The surface that this binder covered on NAD kinase from Porphyromonadaceae was a mixed landscape of exposed strand edges, hydrophobic side chains and loops carrying charged groups. Our starting design, a minibinder of 92 residues, met it mostly with its strands. Everything you will hear about structure and binding was predicted by computation, and none of it was measured.

Here is the target: MEIAVFGSQHKVDQAENIVHFICQLSQIAKLSVERQFYGFIRRSLGLKIECNILDEETLPTANYVVSIGGDGTFLRAARYIGATEIPIWGINSGRLGFLTDADCSEAIGLIDKLVEGIFELESRSILQIEVGDHYIGHALNEAAIMKRETGSIITIDTYLGDDYLAAYDADGLIIATPTGSTAYSLSVNGPLIMPHSQDFVLSPIAPHTLNMRPLVVPDNTIISMTVSSRSDSFLLSLDGKASPFDCGEPIRIRKADYSIRLMKVANHSFADTLRKKLMWGAAVRS

And here is the starting binder: GWRFVKVAEAEKVFPVPKDDKEKLVEAIKKLLKDNGFDVEDLDDDMVDNGSFSFNYESDDDGDIHFYYILIQLEYNEKKDSYTIALSAYKVQ

In silico complex, binder last:
């Protein structure tokens, strides 16, 4: 069994548990470790294990991918997986998240389930983004069209298929997956969406009109947008990584032909995560 | 009604060389902290592509607040410096 391992390089309170978990994994699988995380393991954690350095330039061949850290680490691992749809197991190094299944201490006790194949797979939809005739990339959480200059706004003329929807006069517009509904869309009053729902949400950023609300659409909708701005430019952010573009060419966003296969080994429910992470339903006590 | 409110907007010039990623991350963290956002785990990978955004969560004695934060970076070759701009958004 071969496992590719991605990890966070930041200072962690869970260092002992991370070391223990990696050691246990190495006993049941041949590990291929992300280069920068391998350096962190050796220098900062003092751990010496026999493993390969992951070749990120070739097609993935691992049976599973393990991500140890937060959303940034998970997104790097997901980008490596691409269209191969290799299952990914998200392990947090401190806080339970919406993409992580377990923390390191819990995950140590679950390795037997991994070896025996006792887990479920949950598919997470992916956005595909094009500008003009050019493929730009994919996003697990969201694509965001944003103003480029401080103190300005942009206009985003938006179509759902061939049907004109509106001109968004705003700082920007977020198109989020159900996975992304707990990310940036949430901070701009977007709705939470159950992970297996077949929907996207359009969530405006600081709109100048009072009648602009988040809009949920079927995920088979092709969303087309044309940006106008004073400087003839805008930012396009995919899962938080932004690049500048000139106005003029339409942006098209649709569901990708592949998904992320999330491993559910610990079997924590989405509702459990809502209660813990967002204090969902918590009463205020006087 | 519901309002989408920009709760912070700031811009500052930092003398950071073009390829000094560690110094750039430190400058970004300083601008964030000066504006009330104590970001401990800013991923170096986010600065590789220039401008970027991220979700910030604060816990104020059990009151969870979510912010959408945009960092815009512009390098000035003549001054060997970065202009770093911050925009932060919250629903109120």
């Amino acid at each position: 069994m071969e496992i590719a391992v991605f990890g966070s390089q930041h200072k962690v309170d869970q260092a002992e548990n991370i070391v223990h978990f990696i050691c246990q994994l190495s006993q049941i699988a041949k590990l291929s470790v992300e280069r920068q995380f391998y350096g962190f393991i050796r220098r900062s954690l003092g751990l010496k294990i026999e493993c390969n350095i992951l070749d990120e330039e070739t097609l993935p061949t691992a049976n599973y991918v393990v991500s140890i850290g937060g959303d940034g680490t998970f997104l790097r691992a997901a980008r490596y997986i691409g269209a191969t749809e290799i299952p990914i197991w998200g392990i947090n190094s401190g806080r339970l998240g919406f993409l992580t299944d377990a923390d390191c201490s819990e995950a140590i006790g679950l390795i037997d389930k991994l070896v025996e194949g006792i887990f479920e797979l949950e598919s997470r939809s992916i956005l595909q983004i094009e500008v003009g005739d050019h493929y730009i990339g994919h996003a697990l959480n969201e694509a965001a069209i944003m103003k480029r200059e401080t103190g300005s706004i942009i206009t985003i003329d938006t179509y759902l298929g061939d049907d004109y929807l509106a001109a968004y006069d705003a700082d920007g517009l977020i198109i989020a997956t159900p996975t992304g509904s707990t990310a940036y869309s949430l901070s701009v009053n977007g709705p939470l969406i159950m992970p297996h729902s077949q929907d996207f949400v359009l969530s405006p950023i600081a709109p100048h009109t009072l009648n602009m609300r988040p809009l949920v659409v079927p995920d088979n909708t092709i969303i087309s947008m044309t940006v106008s701005s004073r400087s003839d430019s805008f930012l396009l952010s995919l899962d938080g990584k932004a690049s500048p573009f000139d106005c003029g060419e339409p942006i098209r966003i649709r569901k990708a032909d592949y998904s992320i296969r999330l491993m559910k080994v610990a079997n924590h429910s989405f509702a459990d995560t809502l209660r813990k992470k967002l204090m969902w339903g918590a009463a205020v006590r006087s | 009604g519901w309002r989408f409110v920009k709760v912070a907007e700031a811009e500052k010039v930092f003398p950071v060389p073009k390829d000094d990623k560690e110094k750039l991350v430190e400058a970004i963290k300083k601008l964030l902290k000066d504006n009330g956002f104590d970001v401990e785990d800013l991923d170096d990978d986010m600065v590789d592509n220039g401008s970027f955004s991220f979700n910030y969560e604060s816990d104020d004695d059990g009151d969870i607040h979510f912010y959408y934060i945009l960092i815009q970076l512009e390098y000035n070759e003549k001054k060997d410096s970065y202009t770093i701009a911050l925009s932060a958004y919250k629903v109120q």

At the outset, the binder's second strand made backbone hydrogen bonds with the target's Gly240 and Ala242. The binder's Tyr68 and Leu70 rested on the target's Met146, while its Lys6, Glu9 and Asp45 formed salt bridges with the target's Asp171, Lys147 and Arg76, respectively. In each round, a script changed the best binder so far, which I'll call the incumbent.

## Round 1: Position 2

Now, when it came to glycine in place of Trp2, predicted binding got much better, and this became the incumbent. The tryptophan, in the binder's first strand, had only grazed the target's Asn189. Glycine also made just light contact, there and at Gly190 and Pro214, but the binder shifted its pose.

Its Phe4 left the target's Pro207, settled against Ile174 and Ile205, and formed a backbone hydrogen bond with Ala206, while its Asn55 gave up a hydrogen bond to the target's Ser187. My inference is that the bulky ring had kept the strand from seating well.

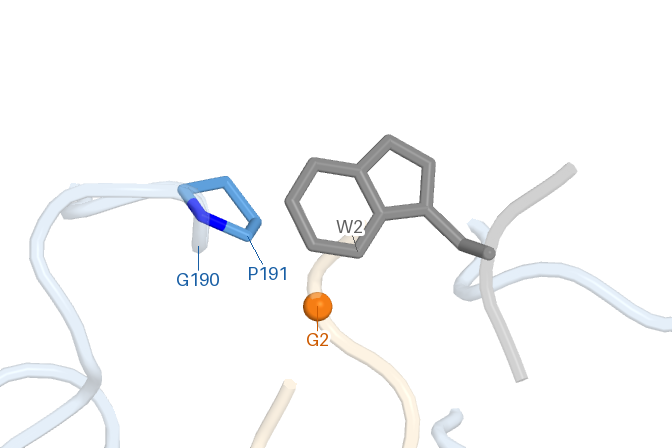
Glycine in place of Trp2 near the target's Gly190 and Pro191, with the old binder laid onto the new pose, the old side chain gray, the new residue orange and target residues blue. Each close-up shows one of several predicted models, with close polar atoms joined by dashes; only those that persist from model to model count as bonds in the text.

## Round 2: Position 53

Threonine in place of Ser53 boosted predicted affinity, and it was carried forward. Both residues, in the binder's second strand, hydrogen-bonded to the target's Ser237 and paired backbones with Gly240. Elsewhere, the binder's Asn55 and Val91 picked up contacts with the target's Ser185, and its Gln72 stopped packing against Arg148. Threonine generally suits strands, which may have helped in this setting, but the unchanged local contacts don't explain the gain.

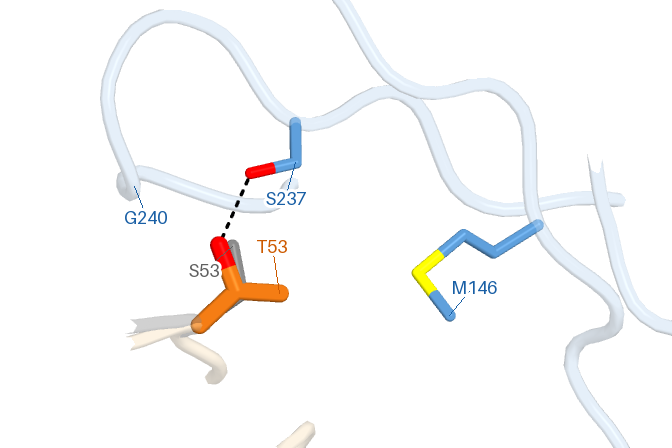
Threonine in place of Ser53, with the target's Met146, Ser237 and Gly240.

## Round 3: Positions 51, 68 and 91

The computed binding call for alanine in place of Ser51, tryptophan in place of Tyr68 and isoleucine in place of Val91 was a gain, and all three joined the incumbent. Ala51 kept serine's backbone pairing with the target's Ala242 and now packed against it too. Trp68, in the third strand, held tyrosine's contacts with the target's Met146, Ile174 and Ile205 and also reached Ala144. Ile91, in the fourth strand, kept a backbone hydrogen bond to the target's Asn189 but lost valine's packing on Ser185.

The binder's Asp45 and Met46 also engaged the target's Lys241, while its Thr53 let go of Ser237. A larger ring plausibly filled the hydrophobic patch better, but the changes came together, so none can claim the credit.

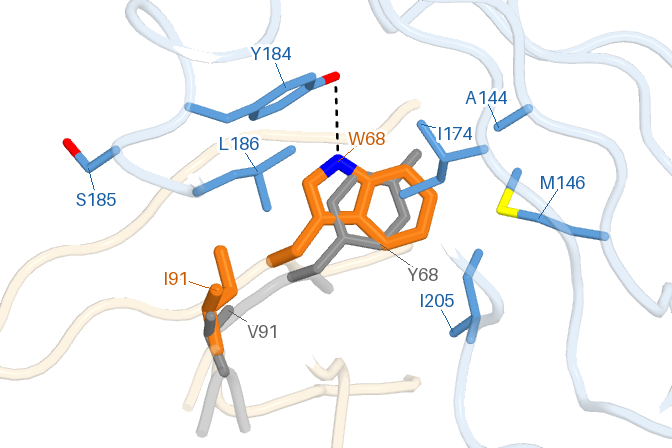
Tryptophan in place of Tyr68 and isoleucine in place of Val91, with target residues including Ala144, Met146, Ile174, Ser185 and Ile205.

## Round 4: Position 6

With histidine in place of Lys6, predicted binding got much worse, and the incumbent stood. The lysine, in the first strand, had formed a salt bridge with the target's Asp171, despite lying near the positive Lys147. Histidine, shorter and mostly uncharged, merely brushed Asp171 and Ala206. The binder also lost Glu9's salt bridge to the target's Lys147 and Glu11's hydrogen bond to Thr150, which suggests that the lysine had supported a wider polar network.

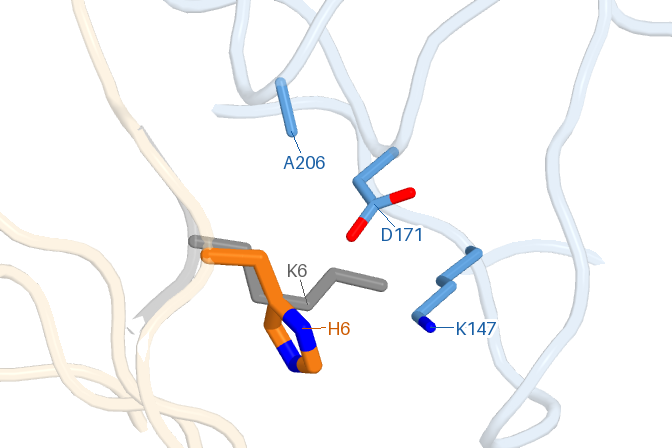
Histidine in place of Lys6, with the target's Lys147, Asp171 and Ala206.

## Round 5: Position 1

Asparagine in place of Gly1 essentially spared predicted affinity, and we kept the glycine. Either residue, at the very start of the binder, only skimmed the target's Asn189, Gly190 and Pro214. The new amide apparently found room but no partner.

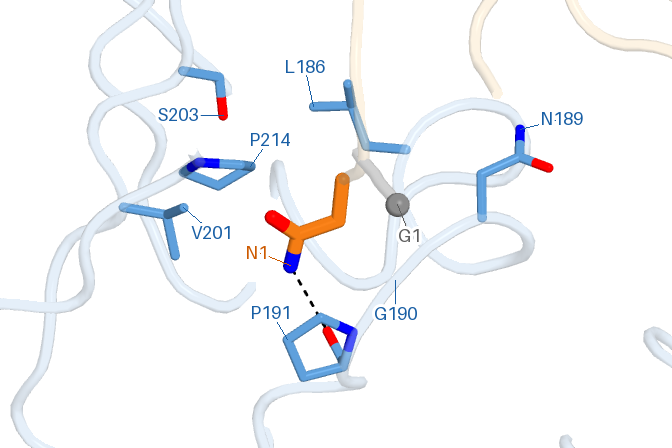
Asparagine in place of Gly1 near the target's Asn189, Gly190 and Pro214, with the old binder laid onto the new pose.

## Round 6: Position 92

The computed call for tyrosine in place of Gln92 was a large loss, so the glutamine stayed. At the end of the fourth strand, it had made only glancing contact with the target's Asn189, and tyrosine made no lasting contact at all.

Yet the pose shifted. The binder's Phe4 traded the target's Ile174 for Val188 and lost its backbone bond with Ala206, and its Glu11 let go of Thr150. That rearrangement probably accounted for the loss, though the contacts don't tell us why tyrosine provoked it.

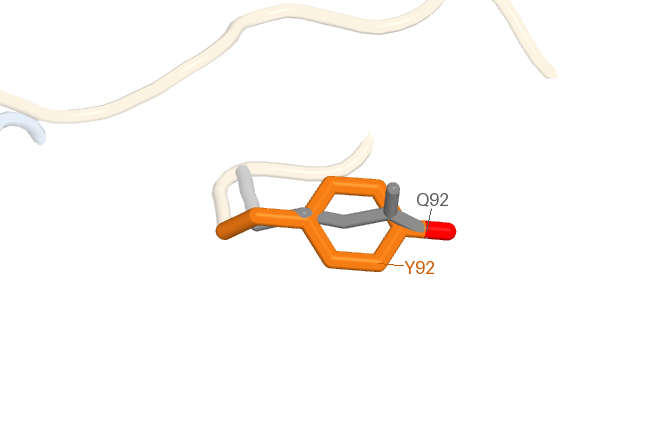
Tyrosine in place of Gln92, with the old binder laid onto the new pose and no target residue near enough to draw.

## Round 7: Positions 6, 42 and 45

When it came to glutamate in place of Lys6, glutamine in place of Leu42 and tyrosine in place of Asp45, predicted binding got far worse, and all were dropped. The variant could not be placed reliably, so we have only the old contacts to reason from.

The binder's Lys6 had paired with the target's Asp171, which a glutamate would be expected to repel. Its Asp45, in the second helix, had bridged to the target's Arg79 and Lys241, a job for a negative charge. Its Leu42, in a loop, had hardly met the target's His10. The charge changes are the natural suspects, but neither was tested alone.

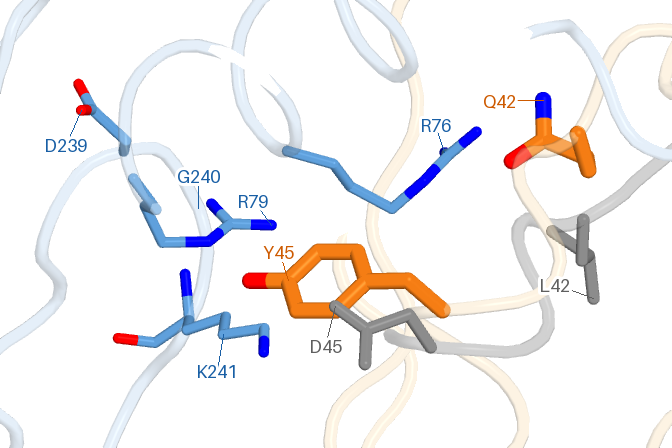
Tyrosine in place of Asp45 and glutamine in place of Leu42, laid onto the earlier design's pose, with target residues including Arg76, Arg79 and Lys241.

## Round 8: Position 53

Serine in place of Thr53 left predicted affinity about the same, and the incumbent kept threonine. Both paired backbones with the target's Gly240, although the binder's Leu70 lost its packing on the target's Leu235. Notice that this reversed the change from round 2 without erasing a gain. Threonine's advantage seems to have depended on its surroundings, which had since changed.

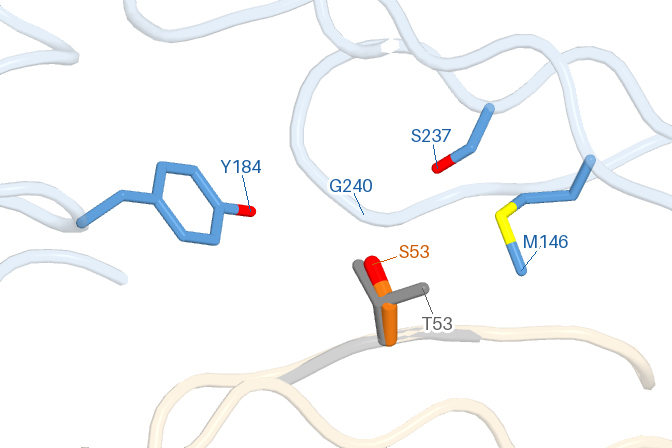
Serine in place of Thr53, with the target's Met146, Tyr184, Ser237 and Gly240.

## Round 9: Position 70

For tyrosine in place of Leu70, the predicted verdict was a large loss, and leucine remained. From the binder's third strand, it had nestled against the target's Met146 and Leu235. With tyrosine, no trustworthy binding arrangement emerged. A long, rigid ring tipped with a hydroxyl was probably a poor match for a hydrophobic space that fitted leucine.

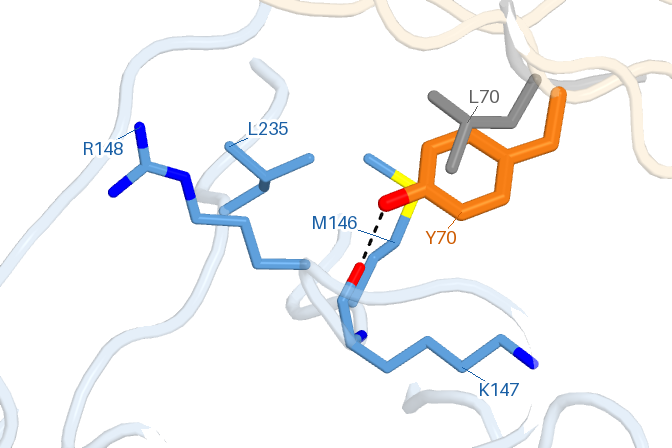
Tyrosine in place of Leu70, with the target's Met146, Lys147, Arg148 and Leu235.

## Round 10: Position 43

With glutamate in place of Asp43, modelled binding stayed roughly where it was, and so did the incumbent. Both acids reached from a binder loop to form a salt bridge with the target's Arg76. Presumably the loop and the long arginine were flexible enough to absorb the extra length.

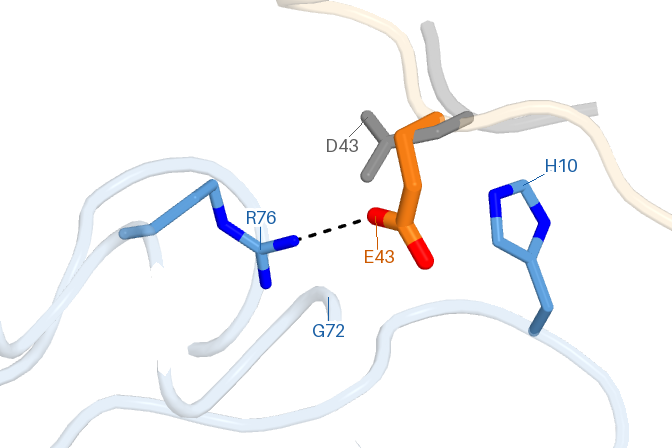
Glutamate in place of Asp43, with the target's His10, Gly72 and Arg76.

## Round 11: Positions 9, 46 and 53

Together, threonine in place of Glu9, glutamate in place of Met46 and leucine in place of Thr53 severely compromised predicted affinity, and none was kept. No dependable pose was found.

The binder's Glu9 had bridged to the target's Lys147, packed against Thr150 and hydrogen-bonded to the backbone of Gly151. Threonine lacks both the charge and the reach. Glutamate at 46 put a charge where methionine had lain against the target's Gly240 and Lys241, and leucine at 53 added bulk beside the backbone pairing with Gly240. Any of these could have done the damage.

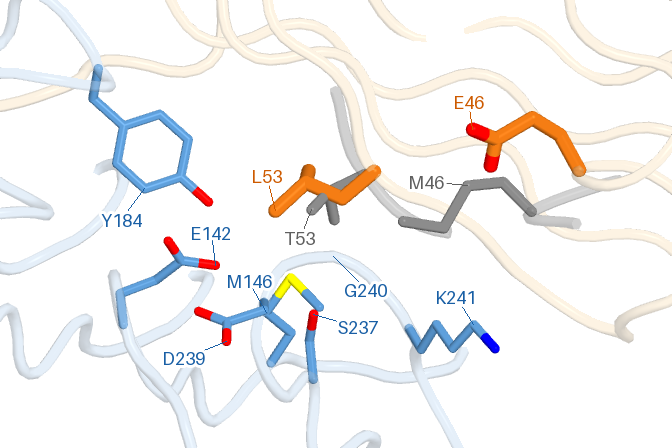
Leucine in place of Thr53 and glutamate in place of Met46, laid onto the earlier design's pose, with target residues including Met146, Ser237, Gly240 and Lys241.

## Round 12: Position 72

The computed call for phenylalanine in place of Gln72 was a heavy loss, leaving the incumbent untouched. The glutamine, in the third strand, had both packed against the target's Leu235 and hydrogen-bonded to the backbone of Arg148. The variant had no convincing placement. Phenylalanine cannot make that hydrogen bond and is also bulkier, so either could have mattered.

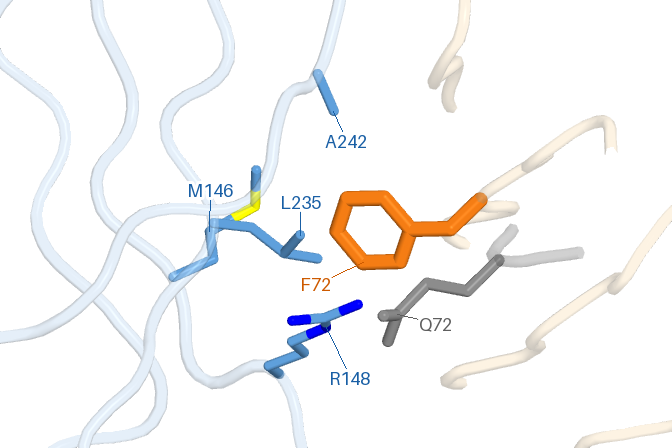
Phenylalanine in place of Gln72, with the target's Met146, Arg148, Leu235 and Ala242.

## Round 13: Position 72

As for leucine in place of Gln72, predicted binding again got much worse, and glutamine stayed. Leucine preserved the packing on the target's Leu235, but the hydrogen bond to Arg148 was gone. The binder's Asn49 also lost hold of the target's Lys241 and Ala242, and new packing by the binder's Arg3 and Ala51 did not compensate. Since a smaller hydrophobic residue fared badly too, I infer that the polar tip mattered, beyond any question of size.

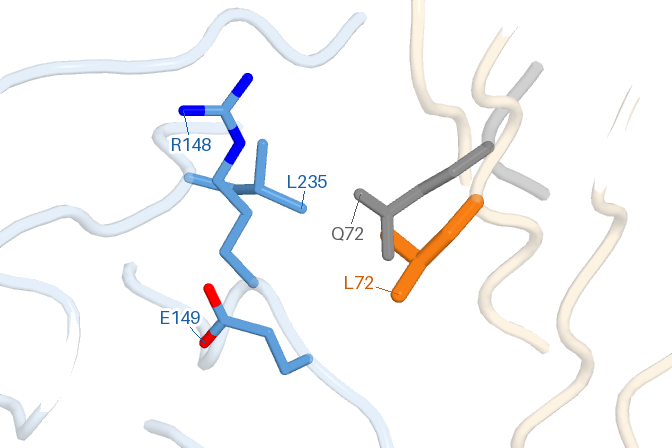
Leucine in place of Gln72, with the target's Arg148, Glu149 and Leu235.

## Round 14: Positions 9, 72 and 89

Phenylalanine in place of Glu9, methionine in place of Gln72 and tryptophan in place of Tyr89 sharply reduced predicted affinity, and the incumbent held. The complex could not be modelled with confidence.

Each change removed a polar group with a partner on the target. Glu9's carboxylate had met Lys147, and Gln72's amide the backbone of Arg148. Tyr89, in the fourth strand, had hydrogen-bonded to Asp171 while packing against that residue, Ile205 and Ala206. Losing these links is a plausible cause, but we cannot apportion the blame.

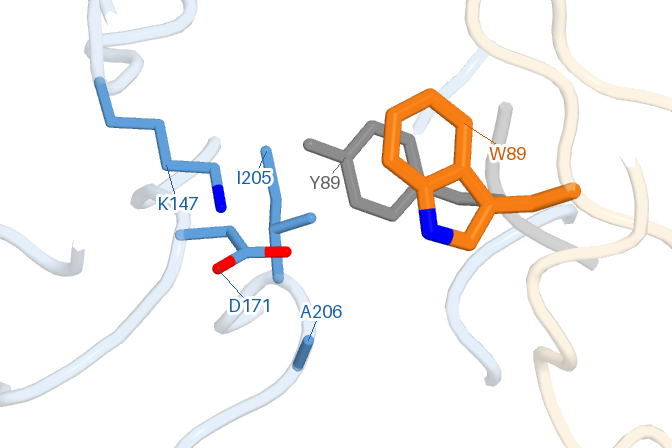
Tryptophan in place of Tyr89, with the target's Lys147, Asp171, Ile205 and Ala206.

## The design and its target

The best design overall came from round 3, carrying Gly2, Ala51, Thr53, Trp68 and Ile91. It was predicted to bind far better than the start, with a confidently modelled interface.

Here is its sequence: GGRFVKVAEAEKVFPVPKDDKEKLVEAIKKLLKDNGFDVEDLDDDMVDNGAFTFNYESDDDGDIHFYWILIQLEYNEKKDSYTIALSAYKIQ

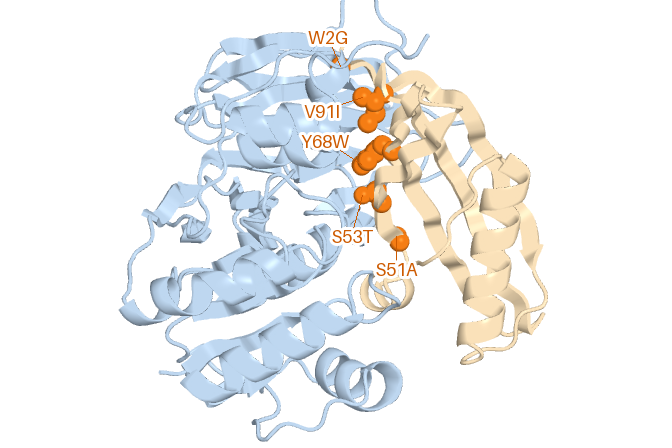
The whole final complex, with the target pale blue, the binder pale orange and the side chains that differ from the start as orange spheres.

So what did this target want? The predictions favored close backbone contact, with binder positions 2 and 4 against the target's Asn189 and Ala206, and positions 51 and 53 against Ala242 and Gly240. That went with glycine at 2, alanine at 51, and threonine or serine at 53. They favored hydrophobic cover for the target's Met146, Ile174, Ile205 and Leu235, supplied by the binder's Phe4, Trp68 and Leu70, although Ala51 and Trp68 were never tested alone.

Around that core, the predictions favored matched polar partners: lysine at 6 for the target's Asp171, glutamine at 72 for the backbone of Arg148, and either acid at 43 for Arg76. The binder's Glu9, Asp45 and Tyr89 also looked worth keeping, though they were only changed in combinations. What the predictions disfavored was giving up those polar partners, or placing large aromatic rings at 2, 70 and 92, even where the residue scarcely touched the target.